# Mutating an antibody Fv against a SinR family protein

The target is a SinR family protein from an unclassified Bradyrhizobium.

Target sequence: MSRFIVATDDMTKDQERAFLEYLKENRVGWWHYLKNLWLVDTTRSAFTAAAIRDKLADEIAPGVNLLVFRIDGTTDWAGMGPDDEKRSMFRWLLHNWKDPT

Starting Fv, numbered sequentially along each chain: VH: EVQLVESGGGLVKPGGSLKLSCAASGFTFSDYWMSWVRQTPEKRLELVAHINPGGDFKYYPDTVKGRFTISRDNAKNTLYLQMSSLKSEDTAMYYCTRLIPFQDVMAYWGQGTTLTVSS VL: DIVMTQSHKFMSTSVGDRVSITCKASQDVDFALAWYQQRPGQSPKLLIYSDFLRFTGVPDRFTGSGSGTDFTFTISSVQAEDLAVYYCQQDFDLPYTFGGGTKLEIK

The two are predicted to dock like this:
Amino acid sequence: MSRFIVATDDMTKDQERAFLEYLKENRVGWWHYLKNLWLVDTTRSAFTAAAIRDKLADEIAPGVNLLVFRIDGTTDWAGMGPDDEKRSMFRWLLHNWKDPT
Amino acid sequence: EVQLVESGGGLVKPGGSLKLSCAASGFTFSDYWMSWVRQTPEKRLELVAHINPGGDFKYYPDTVKGRFTISRDNAKNTLYLQMSSLKSEDTAMYYCTRLIPFQDVMAYWGQGTTLTVSS
Amino acid sequence: DIVMTQSHKFMSTSVGDRVSITCKASQDVDFALAWYQQRPGQSPKLLIYSDFLRFTGVPDRFTGSGSGTDFTFTISSVQAEDLAVYYCQQDFDLPYTFGGGTKLEIK
Repeated sequence: MSRFIVATDDMTKDQERAFLEYLKENRVGWWHYLKNLWLVDTTRSAFTAAAIRDKLADEIAPGVNLLVFRIDGTTDWAGMGPDDEKRSMFRWLLHNWKDPT
Repeated sequence: EVQLVESGGGLVKPGGSLKLSCAASGFTFSDYWMSWVRQTPEKRLELVAHINPGGDFKYYPDTVKGRFTISRDNAKNTLYLQMSSLKSEDTAMYYCTRLIPFQDVMAYWGQGTTLTVSS
Repeated sequence: DIVMTQSHKFMSTSVGDRVSITCKASQDVDFALAWYQQRPGQSPKLLIYSDFLRFTGVPDRFTGSGSGTDFTFTISSVQAEDLAVYYCQQDFDLPYTFGGGTKLEIK
């Protein structure tokens, strides 16, 4: 099970859609509450940070600055944002972005 | 194959109570968010309850809050909906649904069980 | 609550035609719009999620498009088995809400 943080400069809507299609094709989950940040979680494929960078830089979003981190082990995090019953920036993190089991 | 089988529907008088069950198979039940969605006689679809894999987060829309309780038994692969203080507007087909692990959309639906609340 | 509006309750078409069904949200729901099909006597089935992504096993004649508050579901070449009611749904805010449905009738 592999997790990644993908930070980018602004992408167009078409570029974001192409990235979502890529993630879906590779059976990965995503969190994209922040404009320039994606959290990516996979249980079924061997992604690498380099593969994600290459797909974005070479095909989806040429010329967009980006950085990809792989997360291993602990998933300590903190955030500020909407957090109520109807809408929560953190609900997905609390229930899906846990330590690997 | 994913299977969801609802049971426990029936005819109830206003103010009555009823408990629905959903037997799940073909997947690791404890990994998935689940929901109850109802379809009224007018064919409108409405979320009535939503629960996370661990059962410690539950959501109810205002129309049923305080009257309905969603729960799950992960050891028995079963989802429940306890309904009380039933009203005629609760008359509907009730569906058990499994969500996609990373999105809150109902990917799989059972066949439904009918609740009729008749005055 | 986010109100989902499907302005057409009924649409009539013929096998082989292209048909589009619209859905309007009361606020921006980007990447959180789904489409369901309900054939007569059956449970709803997920077709499209995240505005445009086809669920597993869904034929490519079914597509979703649009963004923000205005979304479109398109069948590129209608088949007889496409006789159904089609619902949009947002998963942006709880409670997740559905459109009123559009019944596709095939002549």

All structures here are computer models, and every binding effect is predicted from them rather than measured.

## Step 1: VH W33F + VL L53F

Computed for VH W33F + VL L53F: weaker binding than the starting design, which remains the template. In CDR-H1, F33 keeps target R91 and H95 and adds W92. In CDR-L2, F53 gains target L20 but loses W30. Either mutation could be responsible.

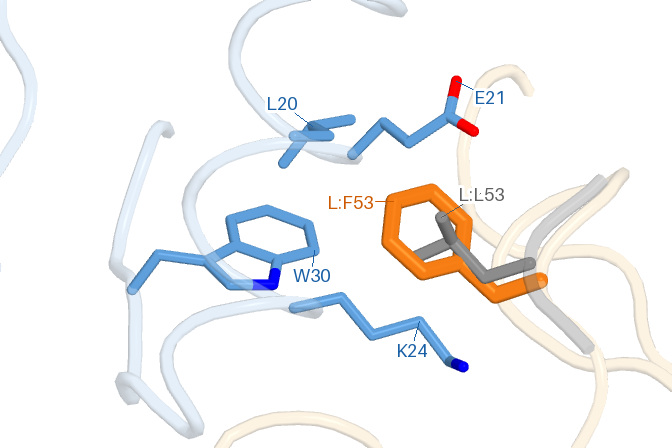
VL L53F near target L20, E21, K24 and W30, with the old side chain gray, the new one orange and target residues blue. In every panel, a dashed line is a polar contact in that particular model; some don't hold up in repeat predictions, and the text doesn't count them.

## Step 2: VL F31Y

With VL F31Y, predicted affinity rises. This CDR-L1 ring still lies against E16 and L20 on a target helix, and now also hydrogen-bonds to E16. The added hydroxyl probably supplies a partner for the carboxylate without sacrificing packing. This variant becomes the template.

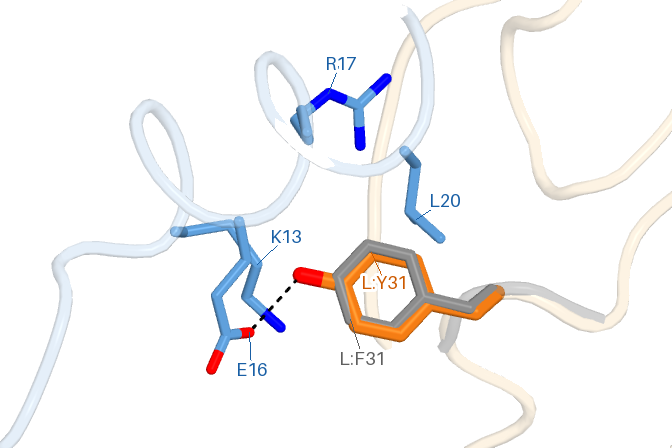
VL F31Y near target K13, E16, R17 and L20.

## Step 3: VL Y31F + VL L94I

The VL Y31F + VL L94I variant is predicted to bind far more weakly than the template. It removes the new hydroxyl and alters a CDR-L3 residue that holds target K86. The complex cannot be modelled reliably, so contacts offer no explanation. Both mutations are dropped.

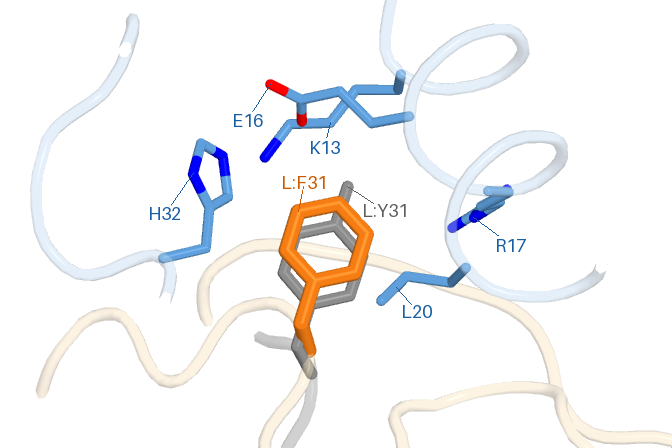
VL Y31F near target K13, E16, R17, L20 and H32.

## Step 4: VL S50Y + VL L94T

Carrying VL S50Y + VL L94T, the Fv is impaired in predicted binding. Y50 reaches target L20 and W30, while T94 keeps K86 and adds a hydrogen bond to the target's E85 backbone. Losses elsewhere, including the bond from VH N52 to target H95, may offset these gains. The template stays.

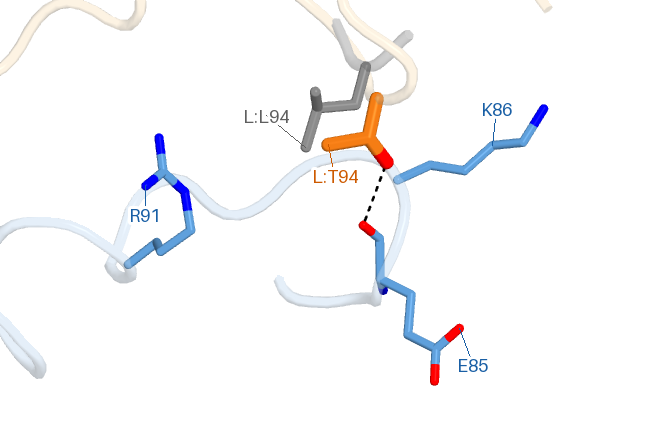
VL L94T near target E85, K86 and R91.

## Step 5: VL D93W

In silico, the VL D93W variant's affinity is on par with the template's. This CDR-L3 position gives up a salt bridge to target R87 and spreads an indole over loop residues Y33, P82, R87 and S88. Packing seems to repay the lost charge pair, but the mutation is not adopted.

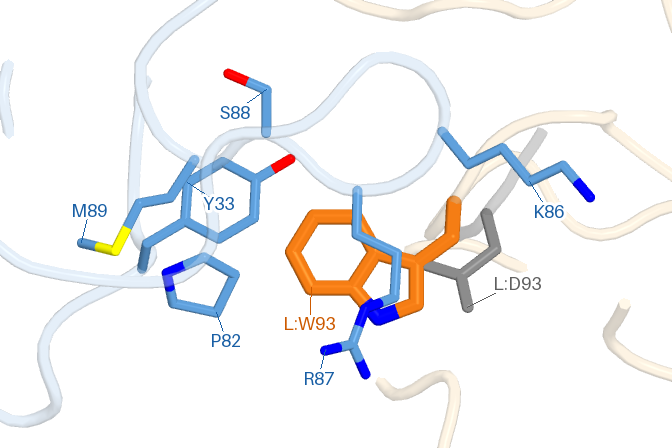
VL D93W near target Y33, P82, R87 and S88.

## Step 6: VL D30N

Computed for VL D30N: essentially unaltered binding. In CDR-L1, a salt bridge to target K13 gives way to a hydrogen bond with the target's H32 backbone, and VL F92 gains target Y33. The exchange appears even, and the template stands.

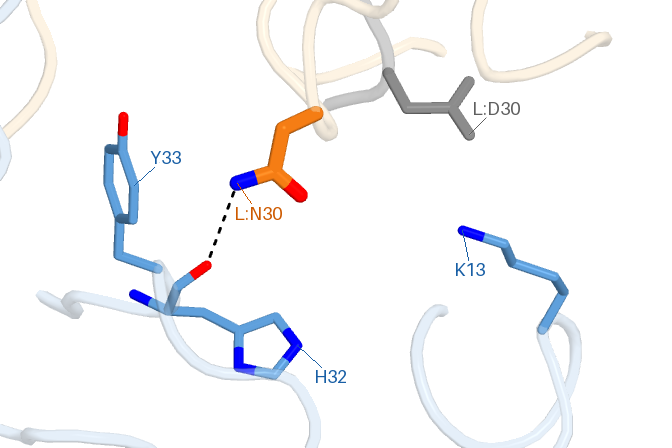
VL D30N near target K13, H32 and Y33.

## Step 7: VH F102P

With VH F102P, predicted affinity holds steady. In CDR-H3, proline keeps target G29 and picks up W30 while losing W92 and N96. An aromatic ring seems dispensable here, though the template retains it.

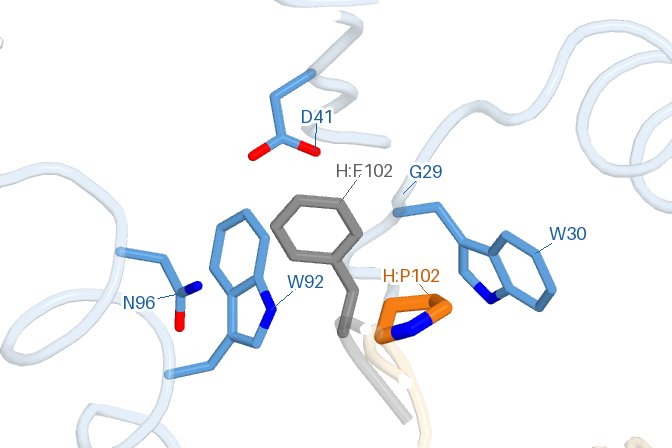
VH F102P near target G29, W30, W92 and N96.

## Step 8: VH N52G

The VH N52G variant is predicted to bind much like the template. Glycine gives up this CDR-H2 residue's hydrogen bond and packing with target H95, suggesting that they contribute little overall. N52 stays for now.

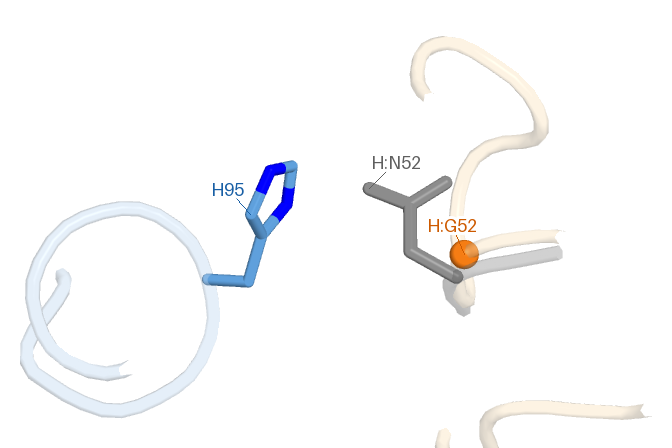
VH N52G near target H95.

## Step 9: VH F102M + VL Y31F

Carrying VH F102M + VL Y31F, the Fv has weaker predicted binding. M102 touches target G29, W30, D41 and W92. F31 keeps target L20 but loses E16, and the salt bridge from VL D93 to target R87 disappears. Step 2 makes the missing hydroxyl a likely contributor, although methionine is untested alone. Neither mutation is kept.

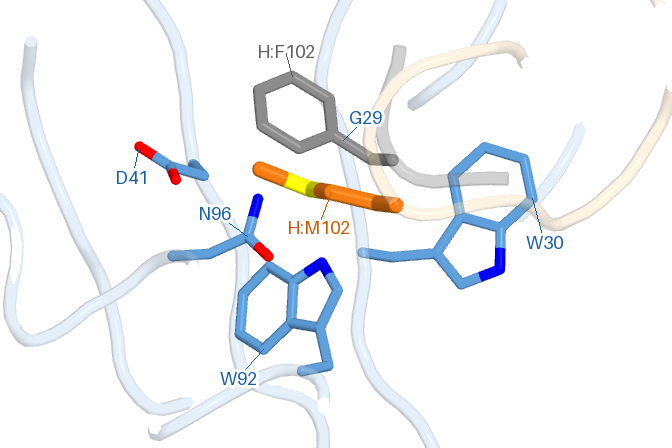
VH F102M near target G29, W30, D41 and W92.

## Step 10: VL L53W

In silico, the VL L53W variant's affinity declines. Tryptophan gains target L20 but loses E21. The backbone hydrogen bond between VL R54 and target K24 also goes, as does VH Q103's contact with target W30. Together with step 1, this suggests that bulky rings fit poorly here. Leucine stays.

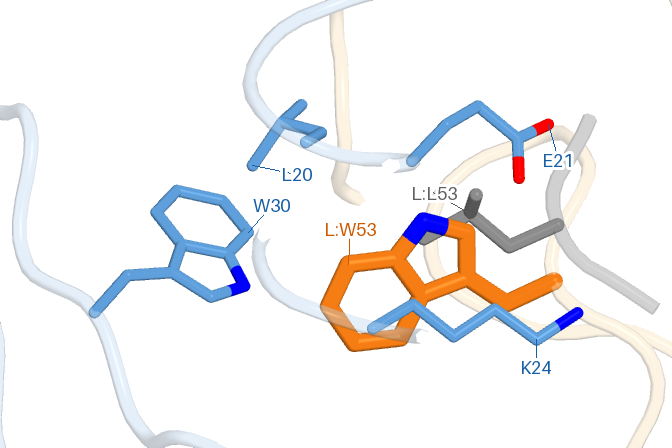
VL L53W near target L20, E21, K24 and W30.

## Step 11: VH F57S + VL F92W

Computed for VH F57S + VL F92W: weaker binding. In CDR-H2, serine cannot replace the ring lying against target R91, while in CDR-L3, W92 simply keeps target R87. New polar links to R91 from VH D104 and VL Y96 do not rescue the pair. The lost ring is a plausible but unproven cause, and the template is unchanged.

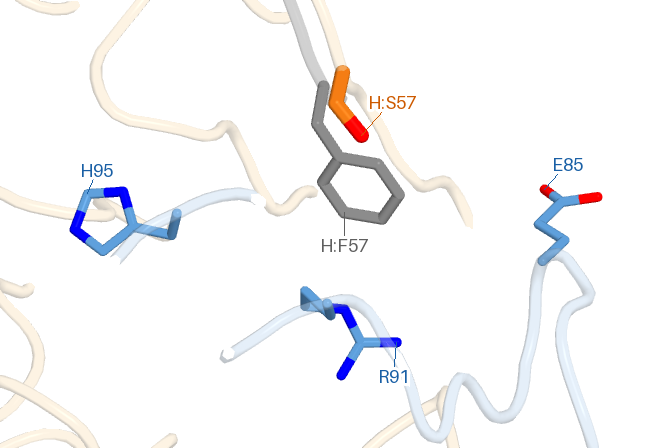
VH F57S near target E85, R91 and H95.

## Step 12: VH F57Y + VL D93E

With VH F57Y + VL D93E, predicted affinity stays level. Y57 keeps its ring against target R91, hydrogen-bonds to it and reaches H95. E93 loses the salt bridge to target R87 and touches K86 instead. The effects may cancel or both be small, and neither mutation is adopted.

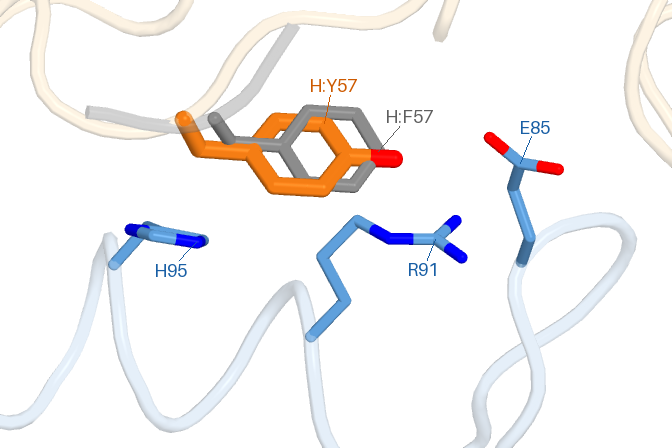
VH F57Y near target E85, R91 and H95.

## Step 13: VL F52W + VL D93I

The VL F52W + VL D93I variant is a far weaker binder in the prediction. It enlarges a CDR-L2 ring that rests on target R17, L20 and E21, and removes the charge facing R87. No dependable bound arrangement emerges, so the cause is unresolved. The template stays.

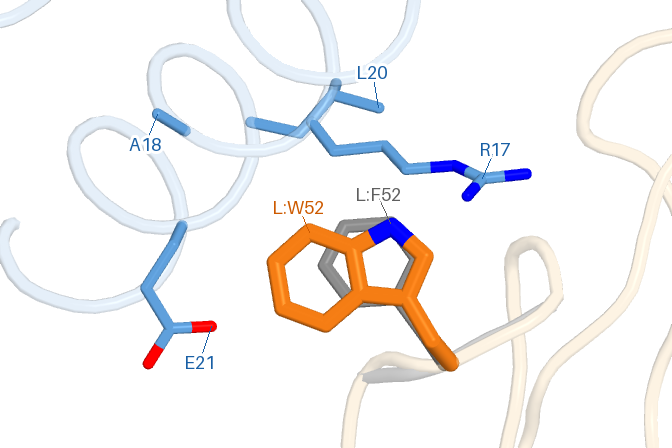
VL F52W near target R17, A18, L20 and E21.

## Step 14: VL D30N + VL D93W

Carrying VL D30N + VL D93W, the Fv is improved in predicted binding. N30 again bonds to the target's H32 backbone, while W93 covers target Y33, P82, R87, S88 and now M89. VH D62 gains a salt bridge to target K86. Each mutation was neutral alone, so they may cooperate in seating the Fv against these loops. The pair enters the template.

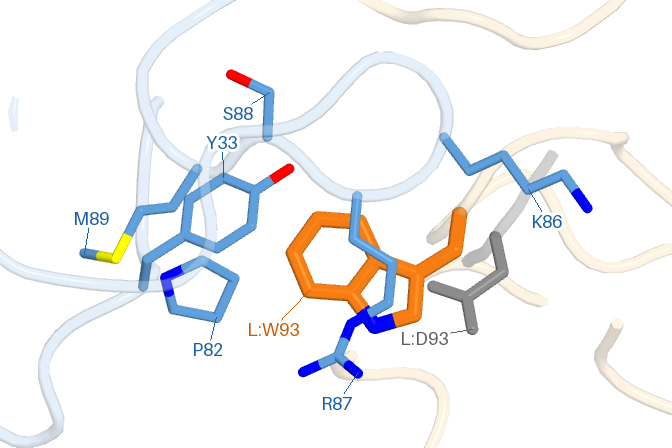
VL D93W near target Y33, P82, R87, S88 and M89.

## Step 15: VH Q103N

In silico, the VH Q103N variant's affinity matches the new template's. The shorter CDR-H3 amide only grazes target W30, so glutamine's closer contact appears to matter little. The mutation is not adopted here.

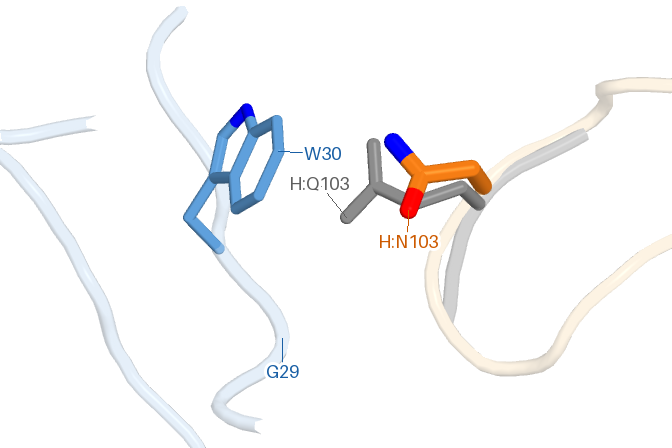
VH Q103N near target G29 and W30.

## Step 16: VL L94A

Computed for VL L94A: weaker binding. Alanine still touches target K86 and keeps their backbone hydrogen bond, but VH Y59 loses K86 and VH N52 loses target H95, while other contacts form at target R91. Leucine's shape may help position the two chains on the target, consistent with the setbacks involving isoleucine and threonine. L94 stays.

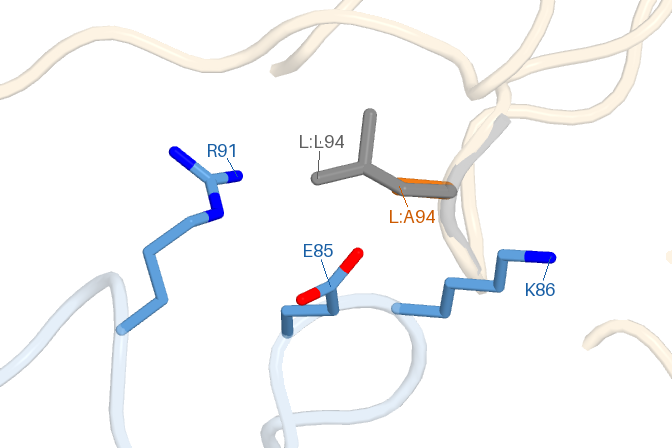
VL L94A near target E85, K86 and R91.

## Step 17: VH N52S + VH Q103N

With VH N52S + VH Q103N, predicted affinity rises. S52 still touches target H95, and N103 again only brushes W30. VH W33 gains a hydrogen bond to target N96, although VH D62 loses its salt bridge to K86. Since Q103N alone was neutral, the gain probably comes from serine or from the combination. Both are kept.

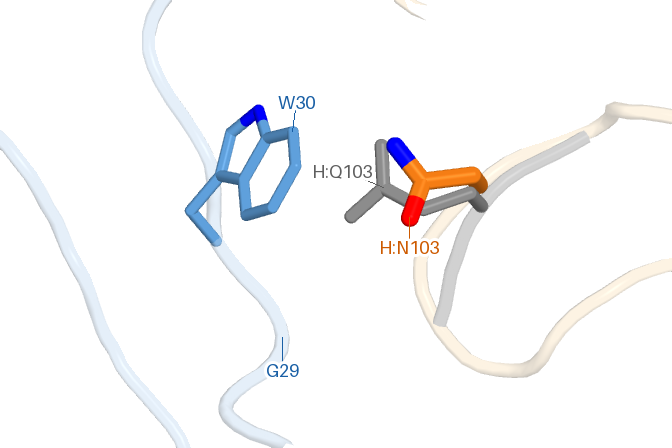
VH Q103N near target G29 and W30.

## The resulting design

The best design carries VH N52S + VH Q103N + VL D30N + VL F31Y + VL D93W. It is predicted to bind far better than the starting Fv, with moderate confidence in the modelled interface.

Final sequence: VH: EVQLVESGGGLVKPGGSLKLSCAASGFTFSDYWMSWVRQTPEKRLELVAHISPGGDFKYYPDTVKGRFTISRDNAKNTLYLQMSSLKSEDTAMYYCTRLIPFNDVMAYWGQGTTLTVSS VL: DIVMTQSHKFMSTSVGDRVSITCKASQDVNYALAWYQQRPGQSPKLLIYSDFLRFTGVPDRFTGSGSGTDFTFTISSVQAEDLAVYYCQQDFWLPYTFGGGTKLEIK

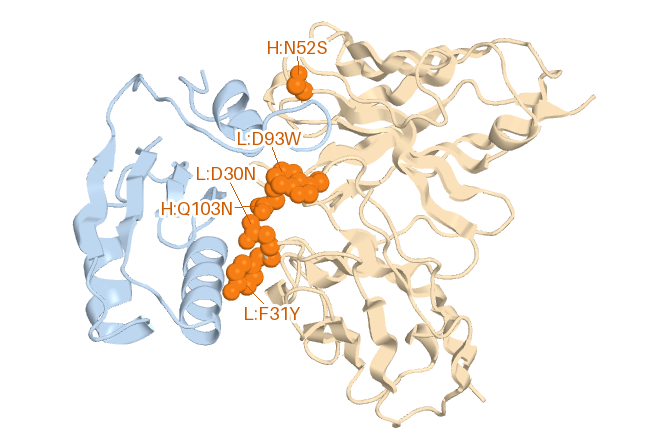
The final complex, with the target pale blue, the Fv pale orange and side chains that differ from the start as orange spheres.

## What the predictions favor

Along the target helix bearing E16 and L20, the predictions favor tyrosine at VL 31, which combines packing with a hydrogen bond. Beside it, they support keeping phenylalanine at VL 52 and leucine at VL 53.

At the target loops, they favor a neutral amide at VL 30 for the H32 backbone, paired with tryptophan at VL 93 over Y33, P82, R87 and S88. This pair does better than the original aspartates and their salt bridges. VL 94 is best left as leucine, against target K86.

Around target R91, H95 and N96, the favored arrangement has tryptophan at VH 33, an aromatic ring at VH 57, and serine at VH 52 together with asparagine at VH 103. VH 102 tolerates proline as well as phenylalanine.

The changes to avoid are removing the VL 31 hydroxyl, enlarging VL 53 and shrinking VL 94. Tryptophan at VL 52 and serine at VH 57 are also suspect, though each was tested only alongside another mutation.